Student: A phenylalanine stands out at this site, one residue from the end of the target chain. The target is an FMN reductase from Paenibacillaceae, possibly just one domain of it, and the binder is a 67-residue minibinder.

Target sequence: MKMTMIVGNPKPLSKTFSFAEAALDALKQQLAEQGEQEIELVKIDLANYGTALVQWDQAVIADLIEQVAASSYLVIASPTYKATYTGLLKLFLDILPMGALHNKLVLPMMVGASPQHQLAVELHLKPVLAELGAATMSKGLYLLDTQLEGCTELINEWMAGNKALIAAFR

Starting binder: MSEEEMLERKLAESKQREAFYRRKIAEAAGGDPEVVAILEALLEEVLREIEEREAAIREYREERRRQ

Structure prediction before any mutation:
């Protein structure tokens, strides 16, 4: 079983990346408690792919599409820029074929500086994921960048609230 | 590629999704009924999509035959 995280922050190893790692670890832990023993984690930091995405580098794009296709679960995470997800994340979503997210559970996350944009996941990120065929968590997770130290508890509550949905894609 | 071939590819994709959810339901049988109910709801959406895509292909073929 493969689980992949995709992080759309323009700077590598961002706070958004750390939040996505915590989500990926919590998901692995919950599935391991349900008996999953062979879980491969893939971490894609789109900051390392900007030139290739803009230029449509065919070898890089094919590899990214293959990673998505092989994944049963995808954590898709973005900082909140201008009330929505980043252009870098959109460049990645643009290279995916229609239906690329069929038969997968997507865990959409966004990180912002204030509660003002707490609906950004539902209003902006989830609709484009639905267009690509994703089944998603019942509600995406919006986090404040100041919540990094306490994020494990918030993420565990998120996973627990979606336990049956997560188990359905196992 | 023709329009008919594109319509048939879309139908084939939906049928692969149907097979996926039917397999997941069979694997979940006898387990948590909430998991089965979620999978059945997802399958139901795919079945509606298949019906629509089959109808679109039939309508396209009927129109081509008459013209």
């Amino acid at each position: 079983m493969k689980m992949t995280m995709i992080v759309g922050n323009p700077k590598p190893l961002s706070k958004t990346f750390s939040f996505a790692e915590a989500a990926l670890d919590a998901l692995k832990q919950q599935l391991a408690e349900q008996g999953e023993q062979e879980i491969e984690l893939v971490k894609i930091d789109l900051a390392n792919y900007g030139t290739a995405l803009v230029q449509w580098d065919q070898a890089v794009i094919a590899d990214l599409i293959e990673q998505v296709a092989a994944s049963s679960y995808l954590v898709i995470a973005s900082p909140t820029y201008k009330a929505t997800y980043t252009g870098l994340l959109k460049l990645f979503l643009d290279i995916l074929p229609m239906g690329a997210l069929h038969n997968k559970l997507v865990l959409p996350m966004m990180v912002g500086a204030s509660p003002q944009h707490q609906l950004a996941v539902e209003l902006h990120l989830k609709p484009v994921l639905a267009e690509l065929g994703a089944a998603t968590m019942s509600k995406g997770l919006y986090l404040l960048d100041t919540q990094l130290e306490g994020c494990t508890e918030l993420i565990n509550e998120w996973m627990a609230g979606n336990k049956a949905l997560i188990a359905a894609f196992r | 590629m023709s329009e008919e071939e594109m319509l048939e590819r879309k139908l084939a994709e939906s049928k692969q999704r149907e097979a996926f959810y039917r397999r997941k339901i069979a694997e979940a049988a006898g387990g948590d009924p909430e998991v089965v109910a979620i999978l059945e709801a997802l399958l139901e959406e795919v079945l509606r999509e298949i019906e629509e895509r089959e109808a679109a292909i039939r309508e396209y073929r009927e129109e081509r035959r008459r013209q």

How do they meet?

Tutor: That residue, Phe169, lies in a helix with Ala164, Leu165, Ala167 and Ala168, followed by Arg170. The target's loops supply Met98, His102 and Asn103. The binder faces them with its first two helices. Every structure and outcome here is computed, not measured. We compare each variant with the parent, the best design so far.

Student: In the binder's first helix, Phe20 rests against the target's Asn103. Any binding penalty from Phe20 to Leu?

Tutor: Yes, a large predicted penalty. The variant has no reliable placement on the target. Leucine keeps the hydrophobicity, so the broad, flat ring may be what matters.

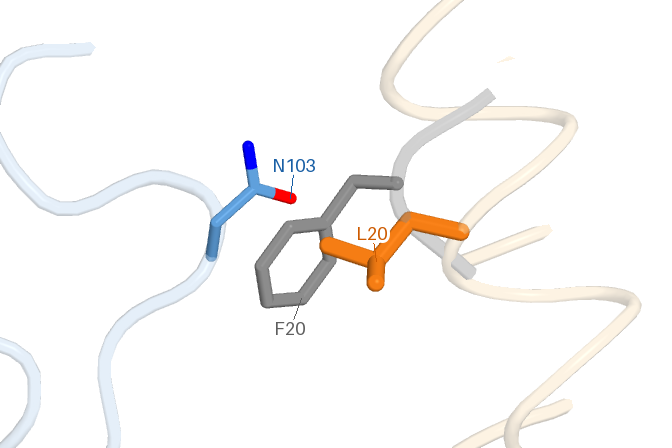
Phe20 to Leu near Asn103, with the old side chain gray, the new one orange and target residues blue. Each close-up shows one of several predicted models, with close polar atoms joined by dashes; the text counts only contacts that most of the models share.

Student: Next door, the binder's Tyr21 lies against Phe169. Would Tyr21 to Met outcompete the parent?

Tutor: No, it is predicted to lose. Methionine leaves Phe169 and only grazes Asn103, probably a poor exchange for contact between two aromatic side chains.

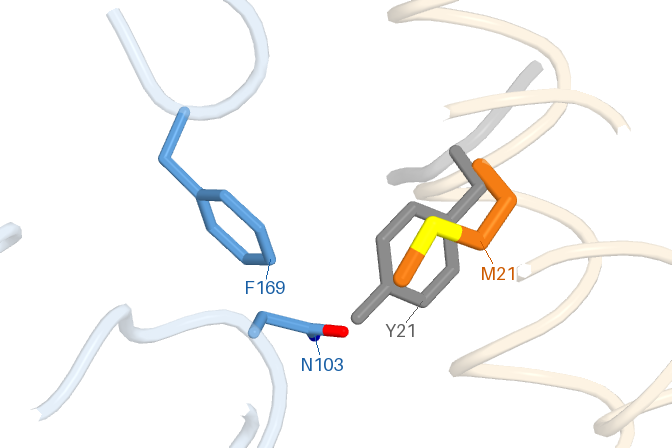
Tyr21 to Met, with the target's Asn103 and Phe169.

Student: Also in the first helix, Gln16 has no lasting target contact, while Arg17 leans on His102. Do Gln16 to Asp and Arg17 to Gln together strengthen or weaken the complex?

Tutor: They strengthen it in the prediction, and this becomes the parent. Asp16 hydrogen-bonds to Asn103, and Gln17 keeps the His102 contact. A carboxylate is a good acceptor for an asparagine amide, though neither mutation can take the credit alone.

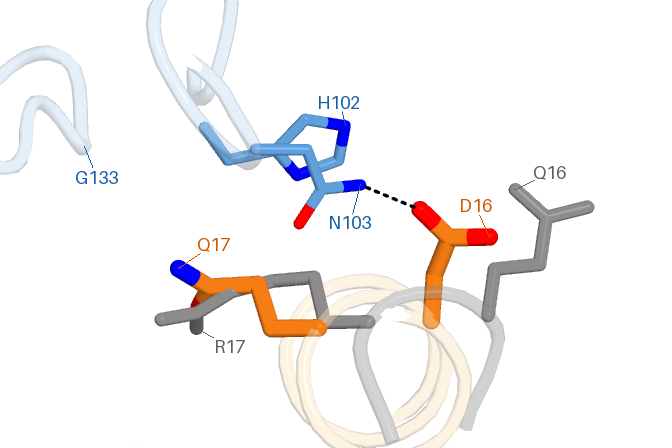
Gln16 to Asp and Arg17 to Gln, with the target's His102, Asn103 and Gly133.

Student: In the binder's second helix, Ile38 touches Ala164 and Leu165. Should Ile38 to Val be considered a gain-of-binding mutation?

Tutor: Yes, it gains predicted binding and is carried forward. Valine retains Leu165 but loses Ala164, so the contacts don't explain the gain. Perhaps the smaller side chain lets the helices fit together more comfortably.

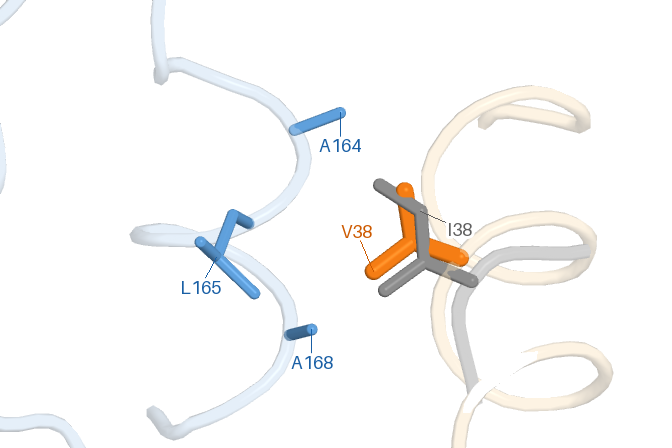
Ile38 to Val, with the target's Ala164, Leu165 and Ala168.

Student: Early in the first helix, Lys10 meets the target's Met98. Would Lys10 to Met be preferred over the parent?

Tutor: No, neither is expected to bind better, so lysine stays. Methionine touches Met98 too, and Val38 picks up Ala164. Lysine's hydrocarbon stem may already provide what methionine offers.

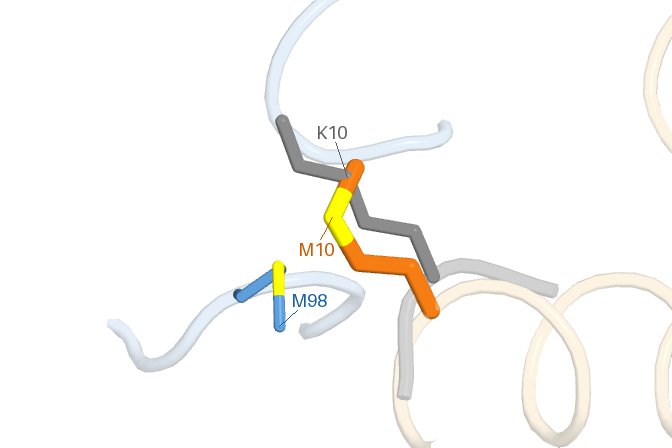
Lys10 to Met, with the target's Met98.

Student: Asp16 bonds to Asn103, and the second helix's Val35 sits against Ala164, Ala167 and Ala168. Any penalty from Asp16 to Ser with Val35 to Leu?

Tutor: Yes, a computed penalty. Serine only brushes His102 and Asn103, and leucine loses Ala164, although the binder's Val38 gains Ala164 and its Met6 reaches Met98. The missing hydrogen bond or leucine's different shape could be responsible.

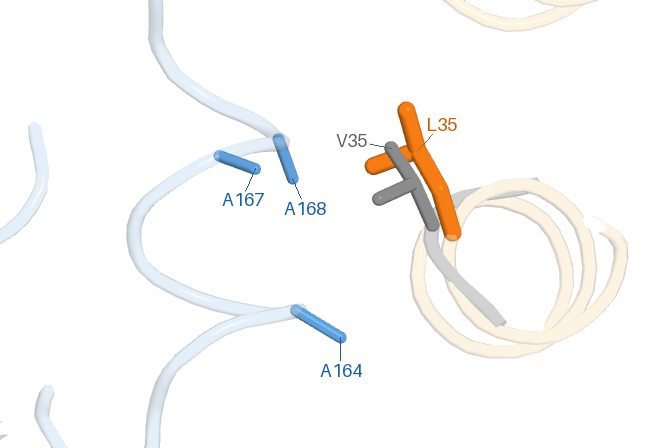
Val35 to Leu, with the target's Ala164, Ala167 and Ala168.

Student: In this parent, Phe20 touches both Asn103 and Phe169. Would Phe20 to Met outcompete it?

Tutor: No, the modelled variant would lose. Methionine keeps only Asn103. The hydrogen bonds from the binder's Asp16 and Lys24 disappear, as does Val35's contact with Ala167. New contacts, including a salt bridge from Lys10 to the target's Glu131, don't compensate. The ring may hold its neighbors in position.

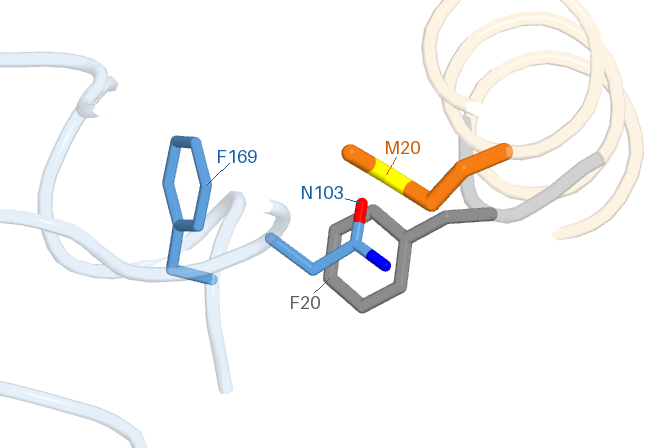
Phe20 to Met, with the target's Asn103 and Phe169.

Student: Tyr21 contacts Phe169, and a helical turn later Lys24 hydrogen-bonds to the backbone of Arg170. Do Tyr21 to Lys and Lys24 to Trp strengthen or weaken the complex?

Tutor: They are predicted to weaken it greatly, leaving no trustworthy bound arrangement. An aromatic partner for Phe169 and a flexible hydrogen-bond donor vanish together, so we can't apportion the blame.

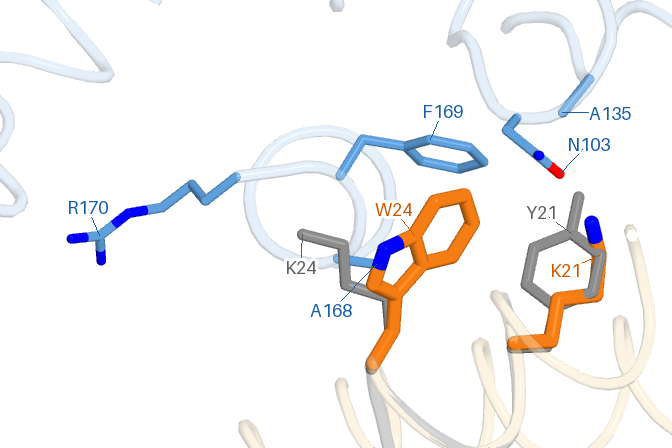
Tyr21 to Lys and Lys24 to Trp, overlaid on the parent's pose near the target's Asn103, Phe169 and Arg170.

Student: Take Phe20, against Asn103 and Phe169, and Lys24, bonded to Arg170. Is Phe20 to Thr with Lys24 to His a gain-of-binding variant?

Tutor: No, it loses heavily in predicted binding, and where it would sit is unclear. Threonine is much smaller than phenylalanine, and histidine is shorter than lysine and mostly uncharged. Either could undo the fit.

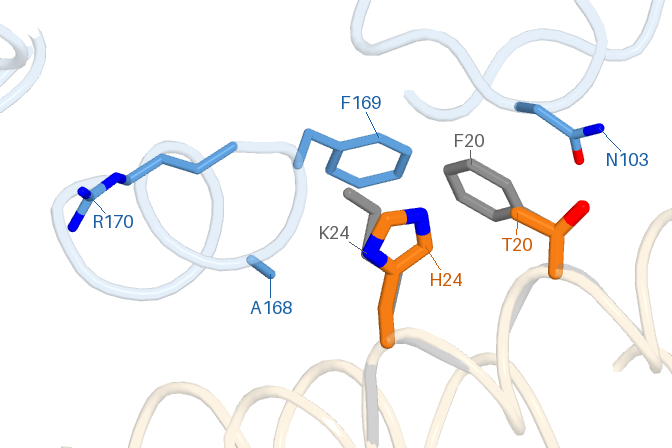
Phe20 to Thr and Lys24 to His, overlaid on the parent's pose near the target's Asn103, Phe169 and Arg170.

Student: Would Phe20 to Ile, at that same spot between Asn103 and Phe169, be preferred over the parent?

Tutor: No, the parent is expected to bind better. Isoleucine holds Asn103 but misses Phe169. Asp16's bond and Val35's Ala167 contact go, and Lys24 switches to the backbone of Ala168. Despite added contacts from Met6 and Val38, a branched chain seems unable to stand in for the ring.

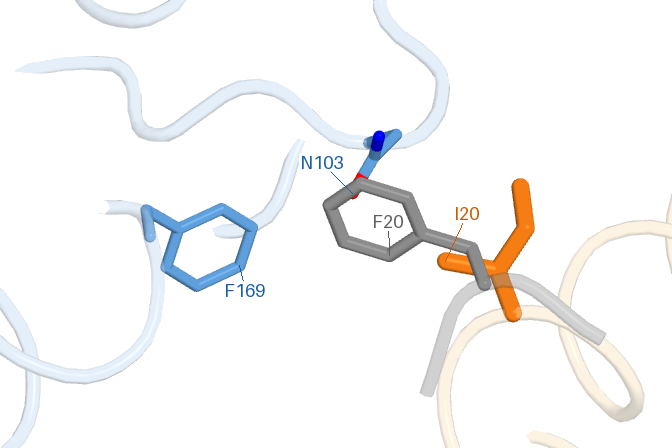
Phe20 to Ile, with the target's Asn103 and Phe169.

Student: Any penalty from Lys24 to Phe alone, replacing the residue that bonds to Arg170's backbone?

Tutor: Yes, a severe one in the prediction, with no dependable docking position. Phenylalanine can't donate that hydrogen bond. Since every variant lacking Lys24 fares badly, its long reach and charged amine probably help anchor the binder.

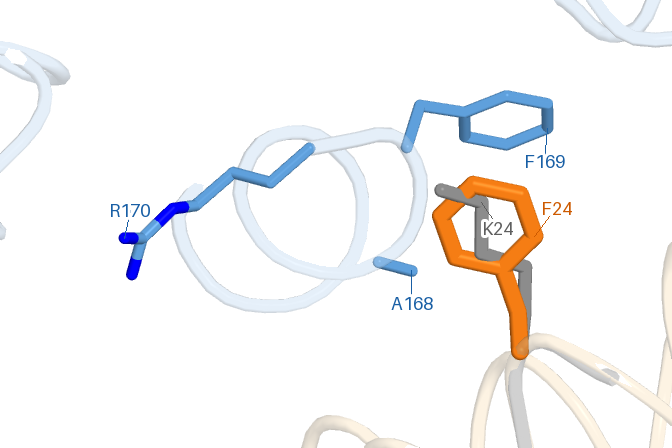
Lys24 to Phe, overlaid on the parent's pose near the target's Ala168, Phe169 and Arg170.

Student: Val35 covers the target's Ala164, Ala167 and Ala168. Would Val35 to Ile outcompete the parent?

Tutor: Probably not; they are computed to be evenly matched, and valine stays. Isoleucine keeps all three alanines, while Met6 gains Met98. Both side chains branch close to the backbone, which may suit this shallow surface.

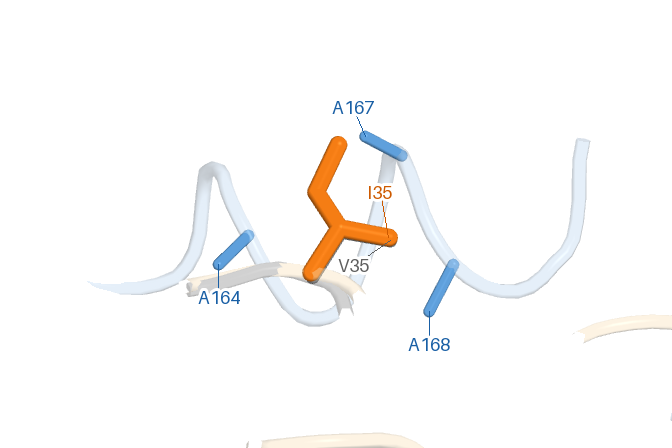
Val35 to Ile, with the target's Ala164, Ala167 and Ala168.

Student: Leu42 reaches Phe169 from the binder's second helix. Does Leu42 to Val strengthen or weaken the complex?

Tutor: It weakens the modelled complex sharply. Valine makes no sustained target contact, and Asp16's bond to Asn103 is lost too. The side chain is probably too short to reach the ring.

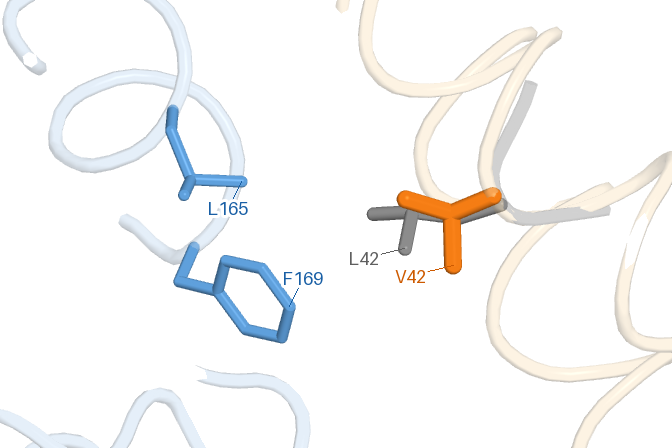
Leu42 to Val, with the target's Leu165 and Phe169.

Student: The binder's Gln17 lies against His102. Should Gln17 to Leu count as a gain of binding?

Tutor: No, predicted binding falls. Leucine merely skims His102 and Asn103, and Asp16 loses its hydrogen bond. This polar loop seems to suit a slender side chain with a polar tip, which both glutamine and the original arginine have.

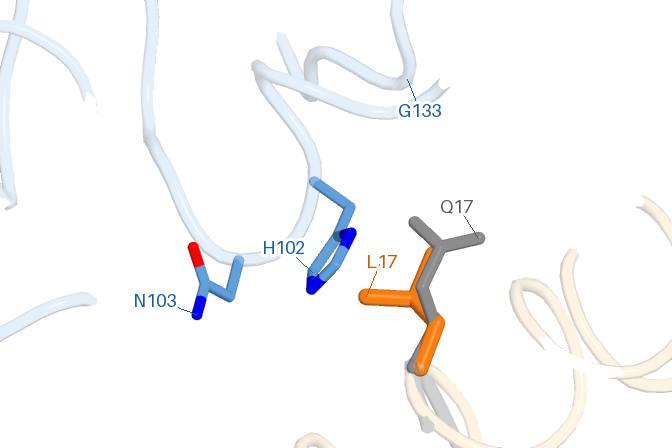
Gln17 to Leu, with the target's His102, Asn103 and Gly133.

Student: Would Phe20 to Leu be preferred in the present parent, where the ring spans Asn103 and Phe169?

Tutor: No, the parent is predicted to bind better, though by less than in the starting design. Leucine touches Asn103 alone. Tyr21 loses Phe169, Asp16 loses its bond, and the binder's Glu13 leaves His102. New links, including Lys10 to Glu131 and Lys24 to Ala168's backbone, don't make up for it. Again, the ring appears to organize the contacts around it.

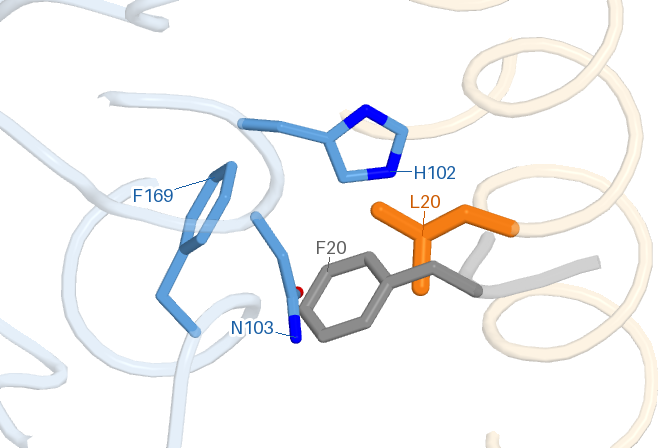
Phe20 to Leu, with the target's His102, Asn103 and Phe169.

Student: The binder's Val38 rests against Leu165. Any penalty from Val38 to Gly?

Tutor: Yes, a large one is predicted, and no convincing complex emerges. Glycine removes the hydrophobic side chain and tends to loosen helices. Valine improves on isoleucine here, but some bulk is apparently needed.

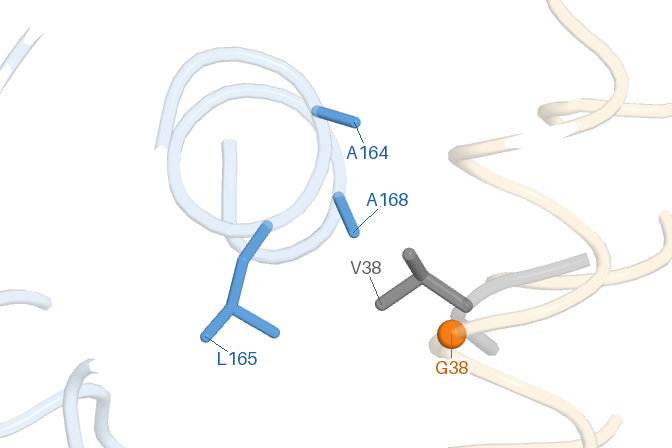
Val38 to Gly, with the target's Ala164, Leu165 and Ala168.

Student: In the first helix, Glu13 touches the target's His102. Would Glu13 to Leu outcompete the parent?

Tutor: Yes, it is predicted to win, and it becomes the parent. Leucine contacts Met98 instead. Pairing two nonpolar side chains plausibly buries hydrophobic surface that glutamate is ill suited to cover.

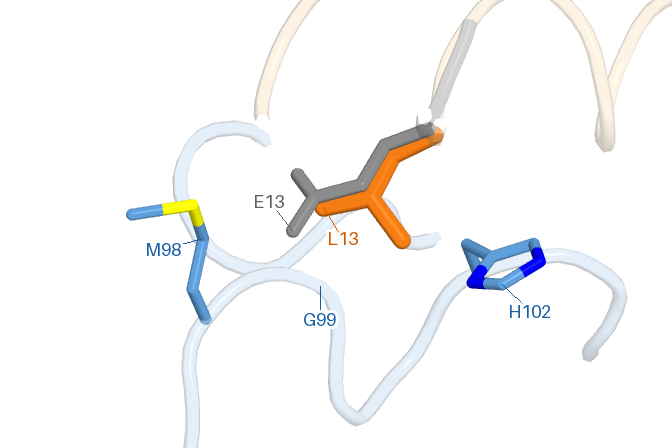
Glu13 to Leu, with the target's Met98, Gly99 and His102.

Student: Which design comes out best overall?

Tutor: That one, which carries Glu13 to Leu, Gln16 to Asp, Arg17 to Gln and Ile38 to Val. It is predicted to bind far better than the start, with a confidently modelled interface.

Final binder: MSEEEMLERKLALSKDQEAFYRRKIAEAAGGDPEVVAVLEALLEEVLREIEEREAAIREYREERRRQ

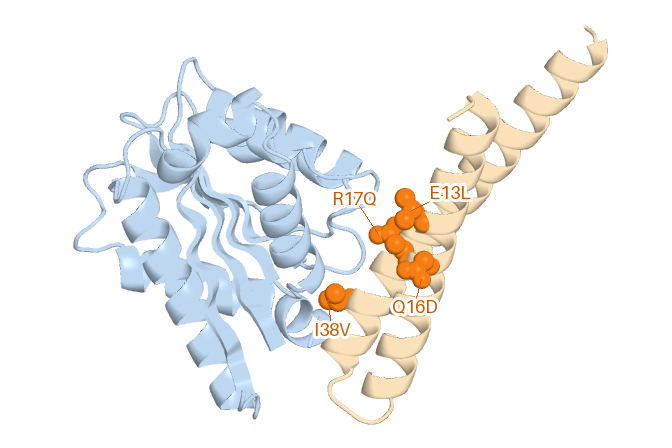
The whole final complex, with the target pale blue, the binder pale orange and side chains that differ from the start as orange spheres.

Student: So what does this target want from a binder?

Tutor: The predictions favor surrounding its Phe169 with aromatic rings at binder positions 20 and 21 and a leucine at 42, while Lys24 bonds to the backbone of Arg170. Along that target helix, they favor compact hydrophobic side chains: valine or isoleucine at 35 and valine at 38, with Leu39 resting against Ala168.

At the loops, they favor polar partners. In the final model, the binder's Asp16 hydrogen-bonds to His102 and Asn103, and Gln17 touches His102 and bonds to the backbone of Gly133. The target's Met98 suits a nonpolar partner in Leu13, flanked by Arg9 and Lys10.

They disfavor giving up either aromatic ring, putting a ring in place of Lys24, shortening Leu42, stripping position 38 to glycine or placing leucine at 17.